# Editing a minibinder against a Microbacteriaceae acetyltransferase

The starting design is a 70-residue minibinder that lays its first and third helices against a helical patch on an acetyltransferase from Microbacteriaceae. Nothing here is measured in a lab: structures and effects alike are computed predictions.

Target sequence, possibly a single domain of the enzyme: MVDIRHAQATDGDAVFALCQQLDMINAPATRDDFDVTFSHILRANKDEGRDVLLVAEDAGTVVGYAYLVVSRLLYAGGLSAHLEELVVDTTARSAGTGSGLVRAVERLCGDRGVGQITMSTRRAGEFYKRLGYERTAEFYKKLLR

Starting binder: DRALRLALIEAMAKYGPERVARVFAALFREARREGSEERMDMIRRYFKRYEAETPGYREKLREIYREEFE

The predicted pose of the binder on its target:
């Protein structure tokens, strides 16, 4: 069973290692760039913060994380959360760590009065569908650098 | 250098830009006293990146960089 908590500065090594599993698509973030971005996220990473970074800890080892942004949507008249990143260490596949992180995100969002949670995914559609999420729109990206 | 990395992260995660700059300056002076070019270079790199991600204070941080870290 994993404990899910807000990330702290001491989680940097573990979160960086997990984050590297995502960065194989584009140019990977350097440790320097990661550390500064991580620090800004940590500064906002509180119960009522715009940025929320949760880690999943199994017996003292961080085995996954979820990063989401909570913002207002004018059309919806309220708060929306976008799950930007969900990463689970490949060795922790057994325990439902991913679903545990998503459920923790859902609890946090519910407690804050968030009206919807969104994400994009290329390969995890069935995972999210089993958790009650529906495909609604296409995701488009343009690199500006 | 895990200890320096953690100190820089904790400062940036906890404080506003002016205090972050003061903490970085104190760490830089310590690195200079130790003769550690590696630590000095690390602090310089992290400060420049922090400046880039802190648009409301970018000009002020550039000025501090020239005064304290060059």
């Amino acid at each position: 069973m994993v404990d899910i908590r807000h990330a702290q500065a001491t989680d940097g090594d573990a979160v960086f290692a997990l984050c590297q599993q995502l960065d194989m698509i584009n140019a990977p973030a350097t440790r320097d760039d990661f550390d500064v971005t991580f620090s800004h996220i940590l500064r906002a990473n509180k119960d009522e913060g715009r940025d929320v970074l949760l880690v999943a800890e199994d017996a003292g080892t961080v085995v996954g994380y979820a990063y989401l942004v909570v913002s207002r949507l004018l059309y919806a008249g309220g708060l929306s959360a976008h799950l930007e990143e969900l990463v689970v260490d490949t060795t922790a596949r057994s325990a439902g760590t991913g679903s545990g992180l998503v459920r923790a995100v859902e609890r946090l969002c519910g407690d804050r009065g968030v009206g919807q949670i969104t994400m994009s995914t290329r390969r995890a559609g069935e995972f999210y569908k089993r958790l009650g999420y529906e495909r609604t729109a296409e995701f488009y990206k343009k690199l500006l650098r | 250098d895990r200890a320096l990395r953690l100190a820089l992260i904790e400062a940036m995660a906890k404080y506003g830009p002016e205090r972050v700059a003061r903490v970085f300056a104190a760490l830089f002076r310590e690195a200079r006293r130790e003769g550690s070019e590696e630590r000095m270079d690390m602090i310089r790199r992290y400060f420049k990146r922090y400046e880039a991600e802190t648009p409301g204070y970018r000009e002020k941080l550039r000025e501090i960089y020239r005064e304290e870290f060059e």

On binder helix 1, Arg2 and Arg5 form salt bridges with target Asp13 and Asp35, respectively. Binder Leu6, Ile9, Met12 and Ala13 follow as a nonpolar stripe, and the backbone of Tyr15 hydrogen-bonds to target Arg43. On helix 3, binder Arg45, Tyr46 and Arg49 face the target's acidic Asp32, Asp33 and Asp35, while binder Tyr50 and Glu53 reach target His40.

Each variant is compared with the parent sequence, meaning the best design so far.

## The face of helix 1

Q: What happens with E10Y, on binder helix 1?

A: The predicted effect is strongly negative, and the edit is dropped. Binder Glu10 only grazes target Ala9, and Tyr10 does the same. A negative charge gives way to a bulky ring, but the contacts do not explain the loss.

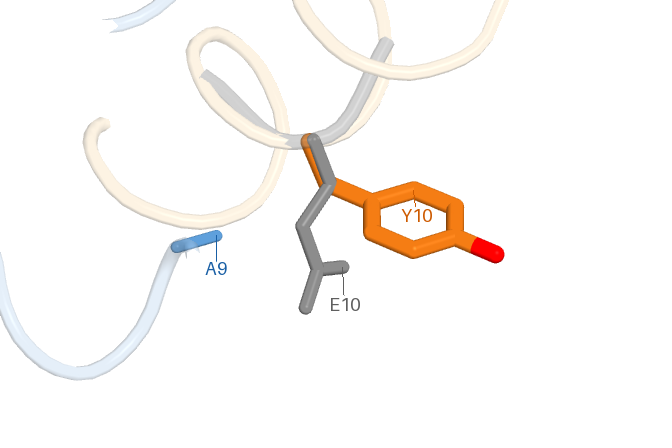
E10Y beside target Ala9, with the old side chain in gray, the new one in orange and the target in blue. Dashes in these pictures mark polar contacts in a single prediction; some don't hold up in repeat predictions, and the text doesn't count them.

Q: How does I9R, in the same helix, fare?

A: This variant is expected to be a much weaker binder, so Ile9 stays. Binder Ile9 nestles against target Ala9, Asp35 and Phe38, and its backbone hydrogen-bonds to target Ser39. With arginine, the binder cannot be placed reliably. A long, charged side chain probably fits poorly in this largely nonpolar spot, even with an aspartate nearby.

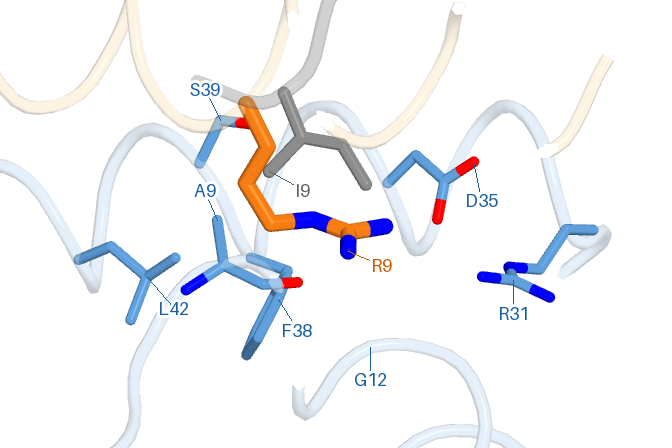
I9R laid onto the earlier design's pose, among target residues including Ala9, Asp35, Phe38 and Ser39.

Q: What does A13L do, a turn further along?

A: It is predicted to be very harmful and is not kept. Binder Ala13 rests against target Ser39 and Leu42. Leucine keeps these neighbors and adds target Arg43, including a hydrogen bond from its own backbone. However, binder Ile9 trades its hydrogen bond to target Ser39 for simple contact, and binder Glu53 loses target Val36 and Thr37. The larger side chain may wedge the binder out of position.

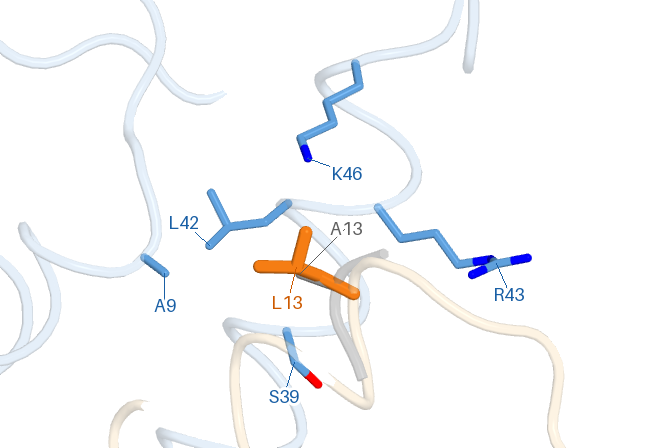
A13L with target Ser39, Leu42 and Arg43.

Q: What about R2L, at the start of helix 1?

A: The effect is predicted to be strongly negative, and Arg2 remains. The salt bridge from binder Arg2 to target Asp13 disappears, with leucine merely brushing that aspartate. The cost could come from the lost charge pair or from setting a greasy side chain beside an acid.

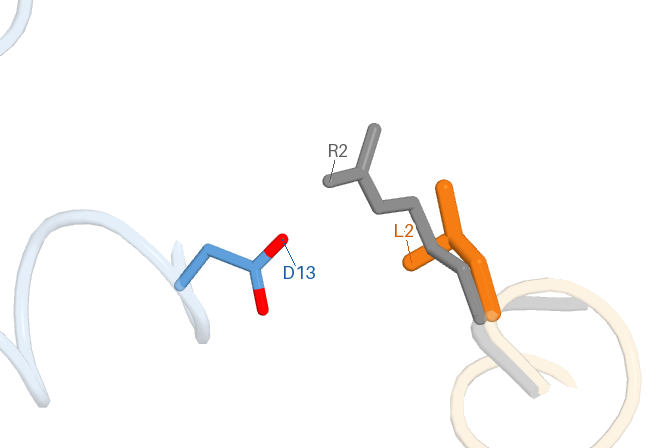
R2L next to target Asp13.

## Around target Val36 and Thr10

Q: How does R49M, on binder helix 3, compare?

A: It is expected to give a weaker binder and is set aside. Binder Arg49 lies along target Asp33 and Val36 and forms a salt bridge with the aspartate. Methionine touches both, plus target Asp32, but offers these acids no polar partner, which may explain the decline.

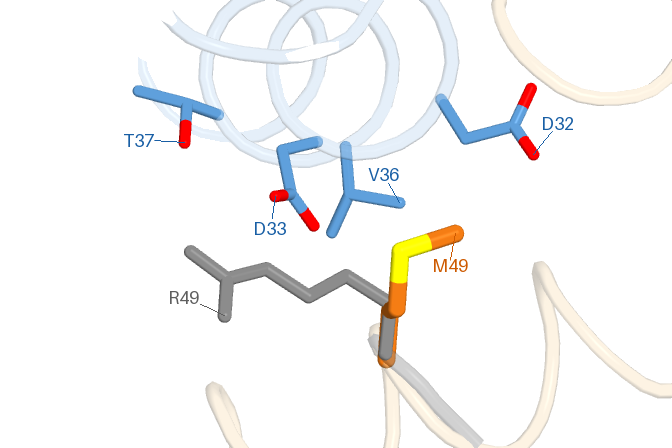
R49M with target Asp32, Asp33 and Val36.

Q: Back on helix 1, what follows from L6R?

A: The edit is predicted to be harmful, leaving the parent sequence unchanged. Binder Leu6 covers target Ala9 and Thr10, whereas arginine reaches only Thr10. Leucine's compact hydrocarbon probably suits the methyl groups of these residues better.

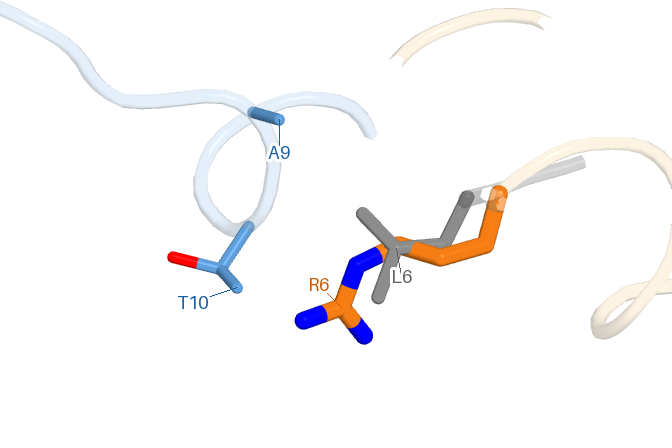
L6R beside target Ala9 and Thr10.

Q: What is the effect of M12Q, also on helix 1?

A: A much weaker binder is expected, and the edit is discarded. Binder Met12 leans on target Val36 and Ser39, while the glutamine variant has no dependable modelled placement. The two side chains are similar in length, so the likely problem is a polar amide against the nonpolar valine.

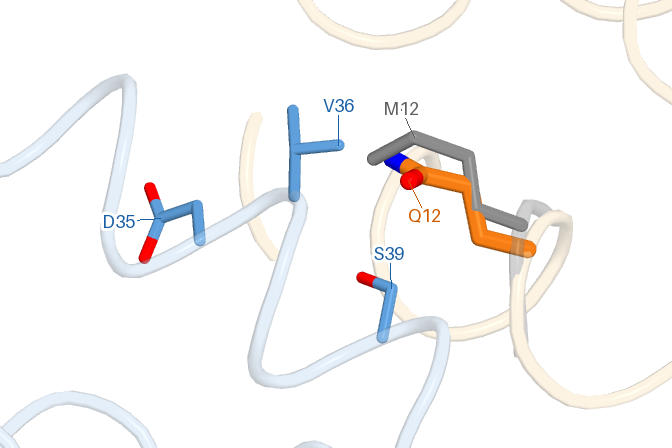
M12Q laid onto the earlier design's pose, with target Asp35, Val36 and Ser39.

Q: How does L6E turn out?

A: Its predicted effect is negative, so Leu6 stays. Glutamate gives up leucine's hold on target Ala9 and Thr10 and finds no lasting replacement. Since either charge does worse here, lost nonpolar contact is a plausible common cause.

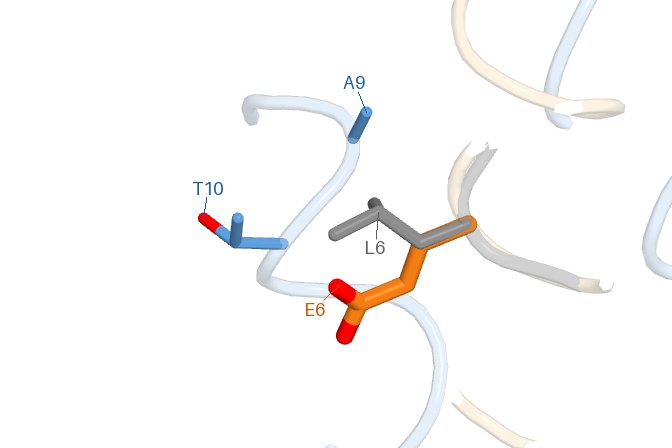
L6E with target Ala9 and Thr10.

Q: What does E53Q do at the end of helix 3?

A: The predicted effect is positive, and this variant becomes the parent sequence. Binder Gln53, like the glutamate, touches target Val36 and His40 and hydrogen-bonds to Thr37, so these contacts do not account for the gain. One possibility is that removing a negative charge eases repulsion from the target's nearby aspartates.

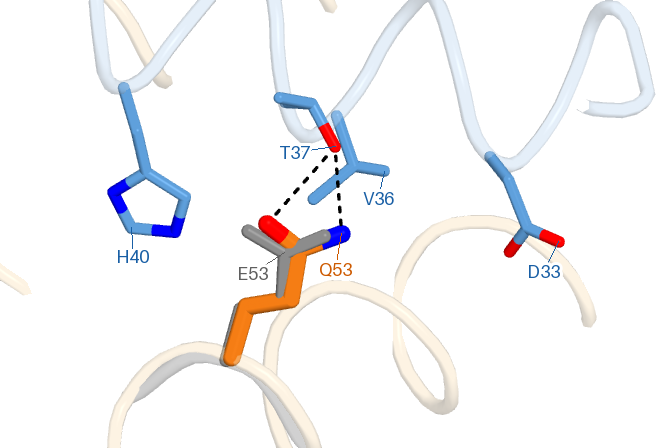
E53Q among target Asp33, Val36, Thr37 and His40.

## The target helix from Arg31 to His40

Q: With Gln53 in place, how does R5H on helix 1 fare?

A: It is predicted to be very harmful and goes no further. Binder Arg5 lies against target Arg31, despite their like charges, and forms a salt bridge with target Asp35. Histidine hydrogen-bonds to Asp35 but loses the charge pairing and the Arg31 contact, and helix 3 contacts also shift. Arginine's reach and charge may both matter.

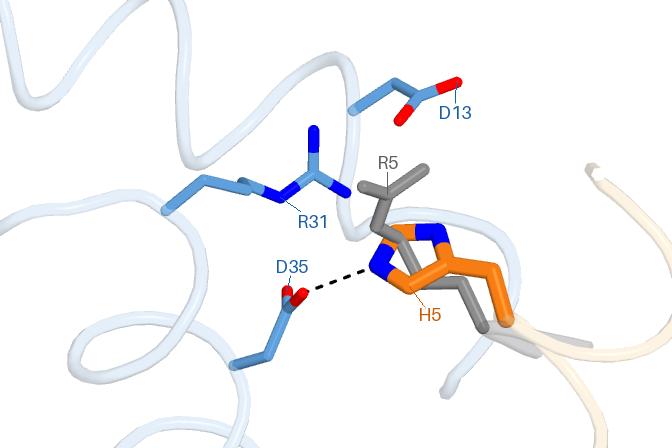
R5H with target Asp13, Arg31 and Asp35.

Q: What happens with M12I?

A: The edit is predicted to be harmless but brings no gain, so Met12 remains. Isoleucine keeps methionine's contacts with target Val36 and Ser39 and adds His40, while binder Tyr50 and Gln53 lose touch with target Val36. Taken with M12Q, this suggests that nonpolar character matters more here than exact shape.

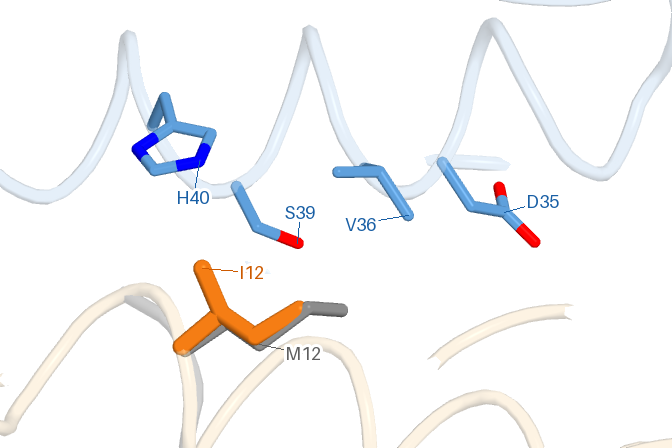
M12I against target Val36, Ser39 and His40.

Q: What about T54Y, in the loop after helix 3?

A: The predicted effect is neutral, and the edit is not carried forward. In the parent sequence, binder Thr54 hydrogen-bonds to target His40. Tyrosine does so too and also rests against it, but binder Tyr50 and Gln53 stop packing there. The gain and losses may cancel.

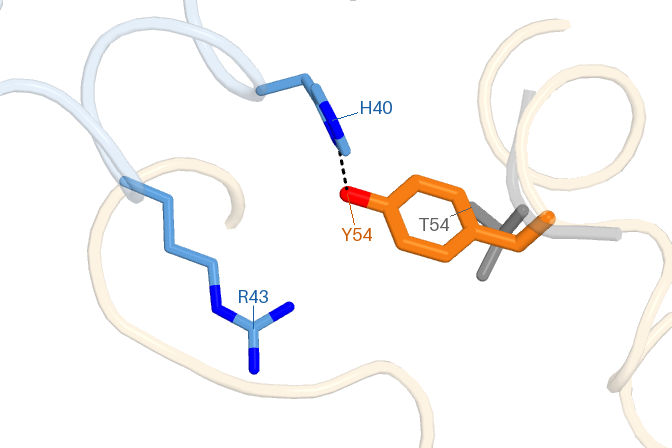
T54Y near target His40 and Arg43.

Q: How does R49S, on helix 3, change things?

A: This variant is expected to be a stronger binder and takes over as the parent sequence. Before the edit, binder Arg49 forms salt bridges with target Asp32 and Asp33. Serine instead hydrogen-bonds to Asp33 and still touches target Val36. Binder Gln53 gains a hydrogen bond to the backbone of target Asp33 but stops packing against His40, and binder Tyr46 loses its hydrogen bond to target Asp32.

A small polar residue may let helix 3 settle more favorably while still giving Asp33 a partner. Methionine, tried on the starting design, is neither small nor a hydrogen-bond donor.

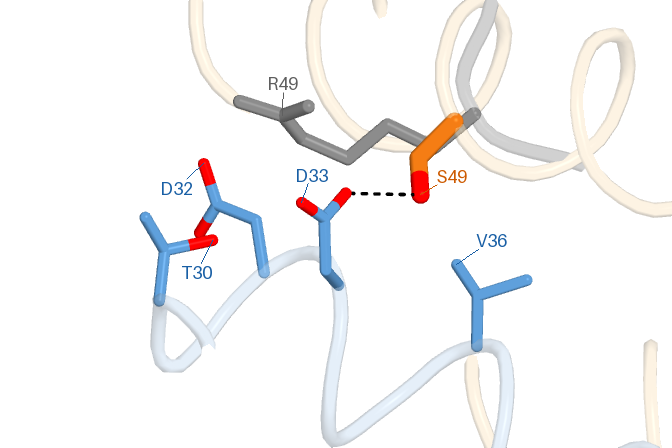
R49S with target Asp32, Asp33 and Val36.

## The two ends of helix 1

Q: With Ser49 and Gln53 in place, what does R2N do?

A: Predicted binding is about the same, and Arg2 is retained. Asparagine loses the salt bridge to target Asp13 and makes no persistent contact, so the bridge appears dispensable in this parent sequence. The harm from R2L may therefore reflect leucine's nonpolar character, although the two edits are made in different backgrounds.

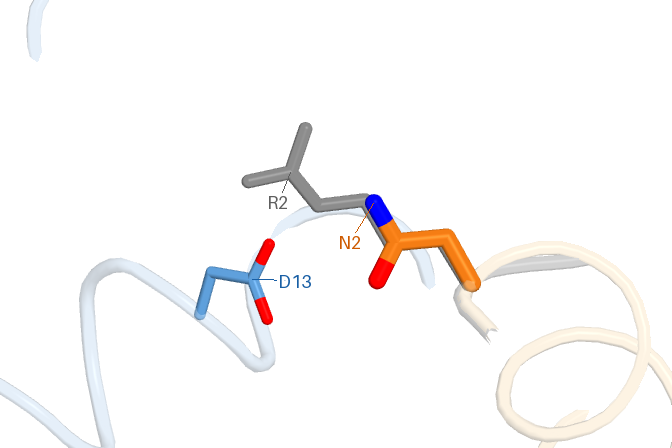
R2N near target Asp13.

Q: What comes of K14E, at the other end of the helix?

A: It is predicted to be harmless, without benefit, and is not adopted. Binder Lys14 skims target Arg43 and Lys46, whereas glutamate forms a salt bridge with Lys46. Charge pairs at an interface's rim often add little because water competes for them, which may be the case here.

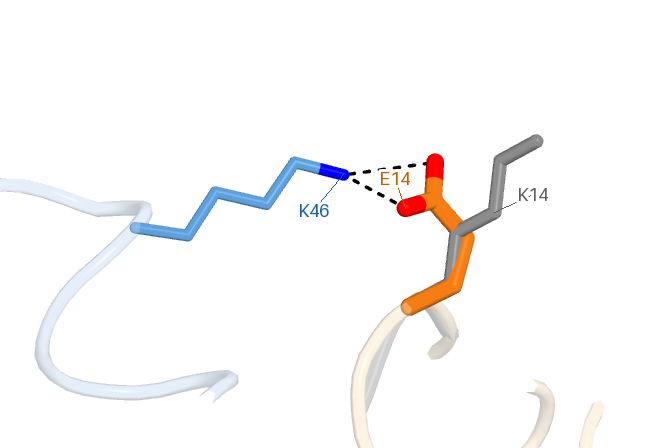
K14E beside target Lys46.

## Helix 3 and the target's acidic patch

Q: How does Q53E fare alongside Ser49?

A: The predicted effect is negative, so Gln53 stays. Glutamate still touches target Val36 and hydrogen-bonds to Thr37, but it cannot donate the hydrogen bond that glutamine makes to the backbone of target Asp33. It lies against target His40, yet the hydrogen bonds to that residue from its own backbone and from binder Thr54 vanish. The amide is thus favored over the acid in both backgrounds.

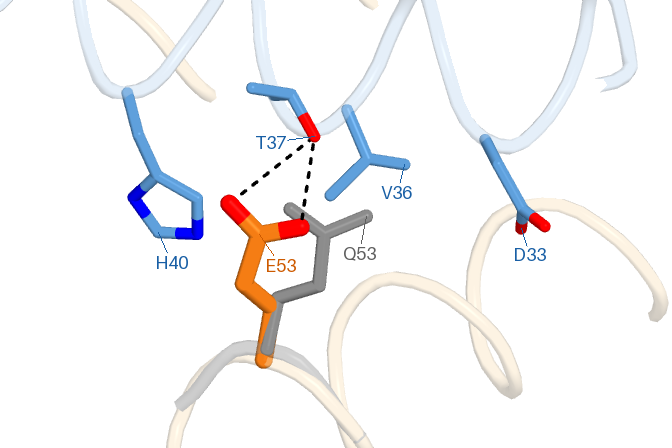
Q53E with target Asp33, Val36, Thr37 and His40.

Q: And Q53H, at the same position?

A: A weaker binder is expected, and the parent sequence stands. Histidine keeps only the hydrogen bond from its backbone to target His40, losing target Asp33, Val36 and Thr37. Binder Ser49 also parts from target Val36. The rigid ring probably cannot reproduce glutamine's reach and bonding geometry.

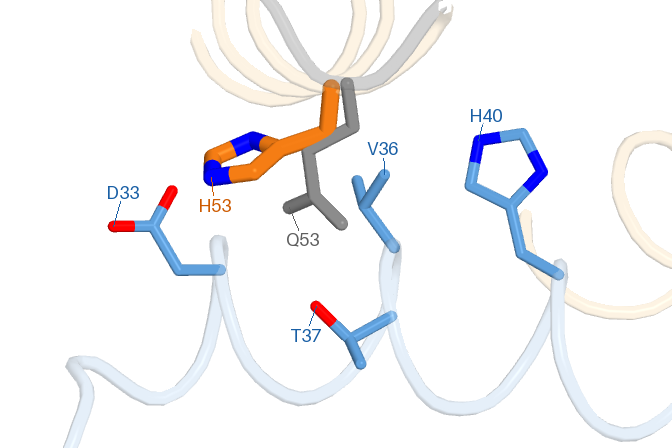
Q53H among target Asp33, Val36, Thr37 and His40.

Q: What is the effect of E37R, early in helix 3?

A: It is predicted to be neutral, and Glu37 is kept. Neither side chain engages the target consistently, which is probably why reversing the charge matters so little.

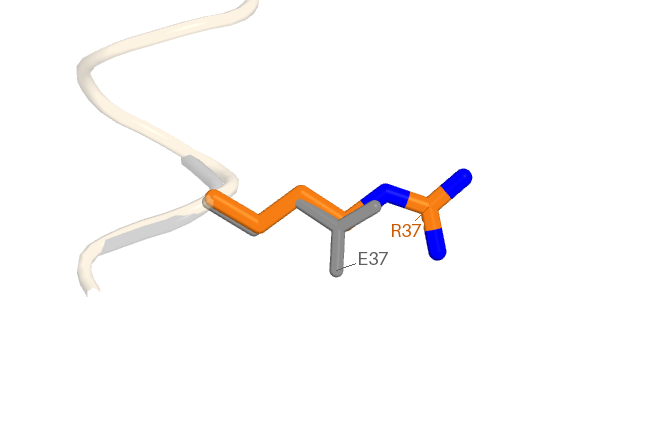
E37R, with no target residue close enough to be drawn.

Q: What happens with R5Y, where helix 1 meets the acidic patch?

A: The variant is expected to be a much weaker binder and is dropped. Tyrosine touches and hydrogen-bonds to both target Arg31 and Asp35, but arginine's salt bridge is gone, and binder Leu6 loses target Ala9. As with histidine, hydrogen bonds from a ring seem unable to replace the charge pair with Asp35.

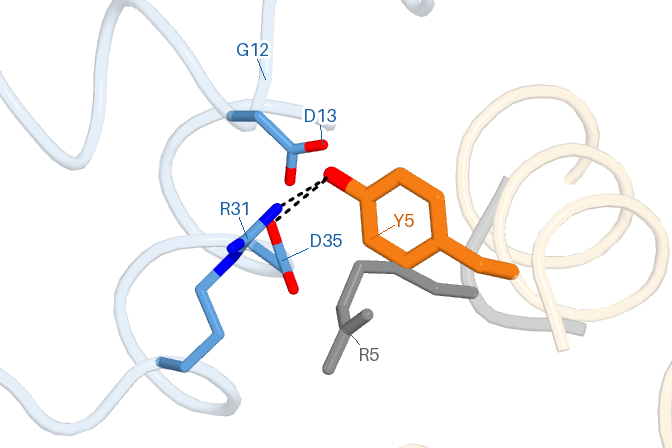
R5Y with target Asp13, Arg31 and Asp35.

## The whole interface

The best design carries E53Q and R49S. Its modelled interface is confident, and it is expected to be a much stronger binder than the start.

Final binder: DRALRLALIEAMAKYGPERVARVFAALFREARREGSEERMDMIRRYFKSYEAQTPGYREKLREIYREEFE

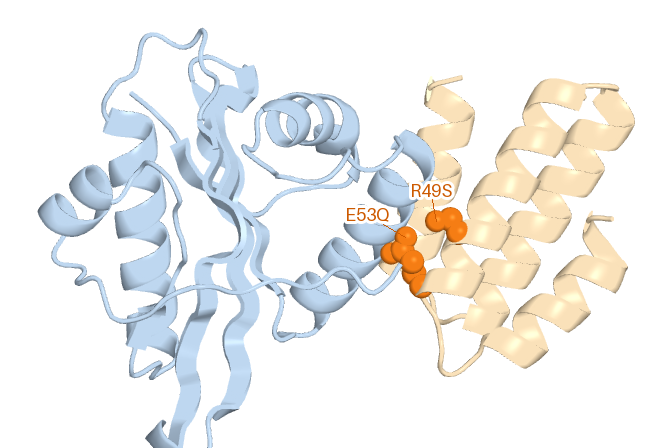
The final complex, with the target in pale blue, the binder in pale orange and the side chains changed by R49S and E53Q as orange spheres.

On binder helix 1, the predictions favor Arg5 paired with target Asp35, followed by a nonpolar stripe: Leu6 over target Ala9 and Thr10, Ile9 against target Phe38, methionine or isoleucine at position 12 on target Val36, and a small Ala13 by target Ser39 and Leu42. On helix 3, they favor neutral hydrogen-bond donors, with Ser49 facing target Asp33 and Gln53 reaching target Thr37 and the Asp33 backbone. Binder Arg45, Tyr46 and Tyr50 also line the interface, but no variant tests them.

The predictions argue against charge at binder positions 6 and 9, a polar amide at 12, bulk at 13, rings at 5, methionine at 49, and glutamate or histidine at 53. Leucine at 2 and tyrosine at 10 are also disfavored, for less certain reasons. Extra contacts at the rim, from positions 14 and 54, bring no predicted gain.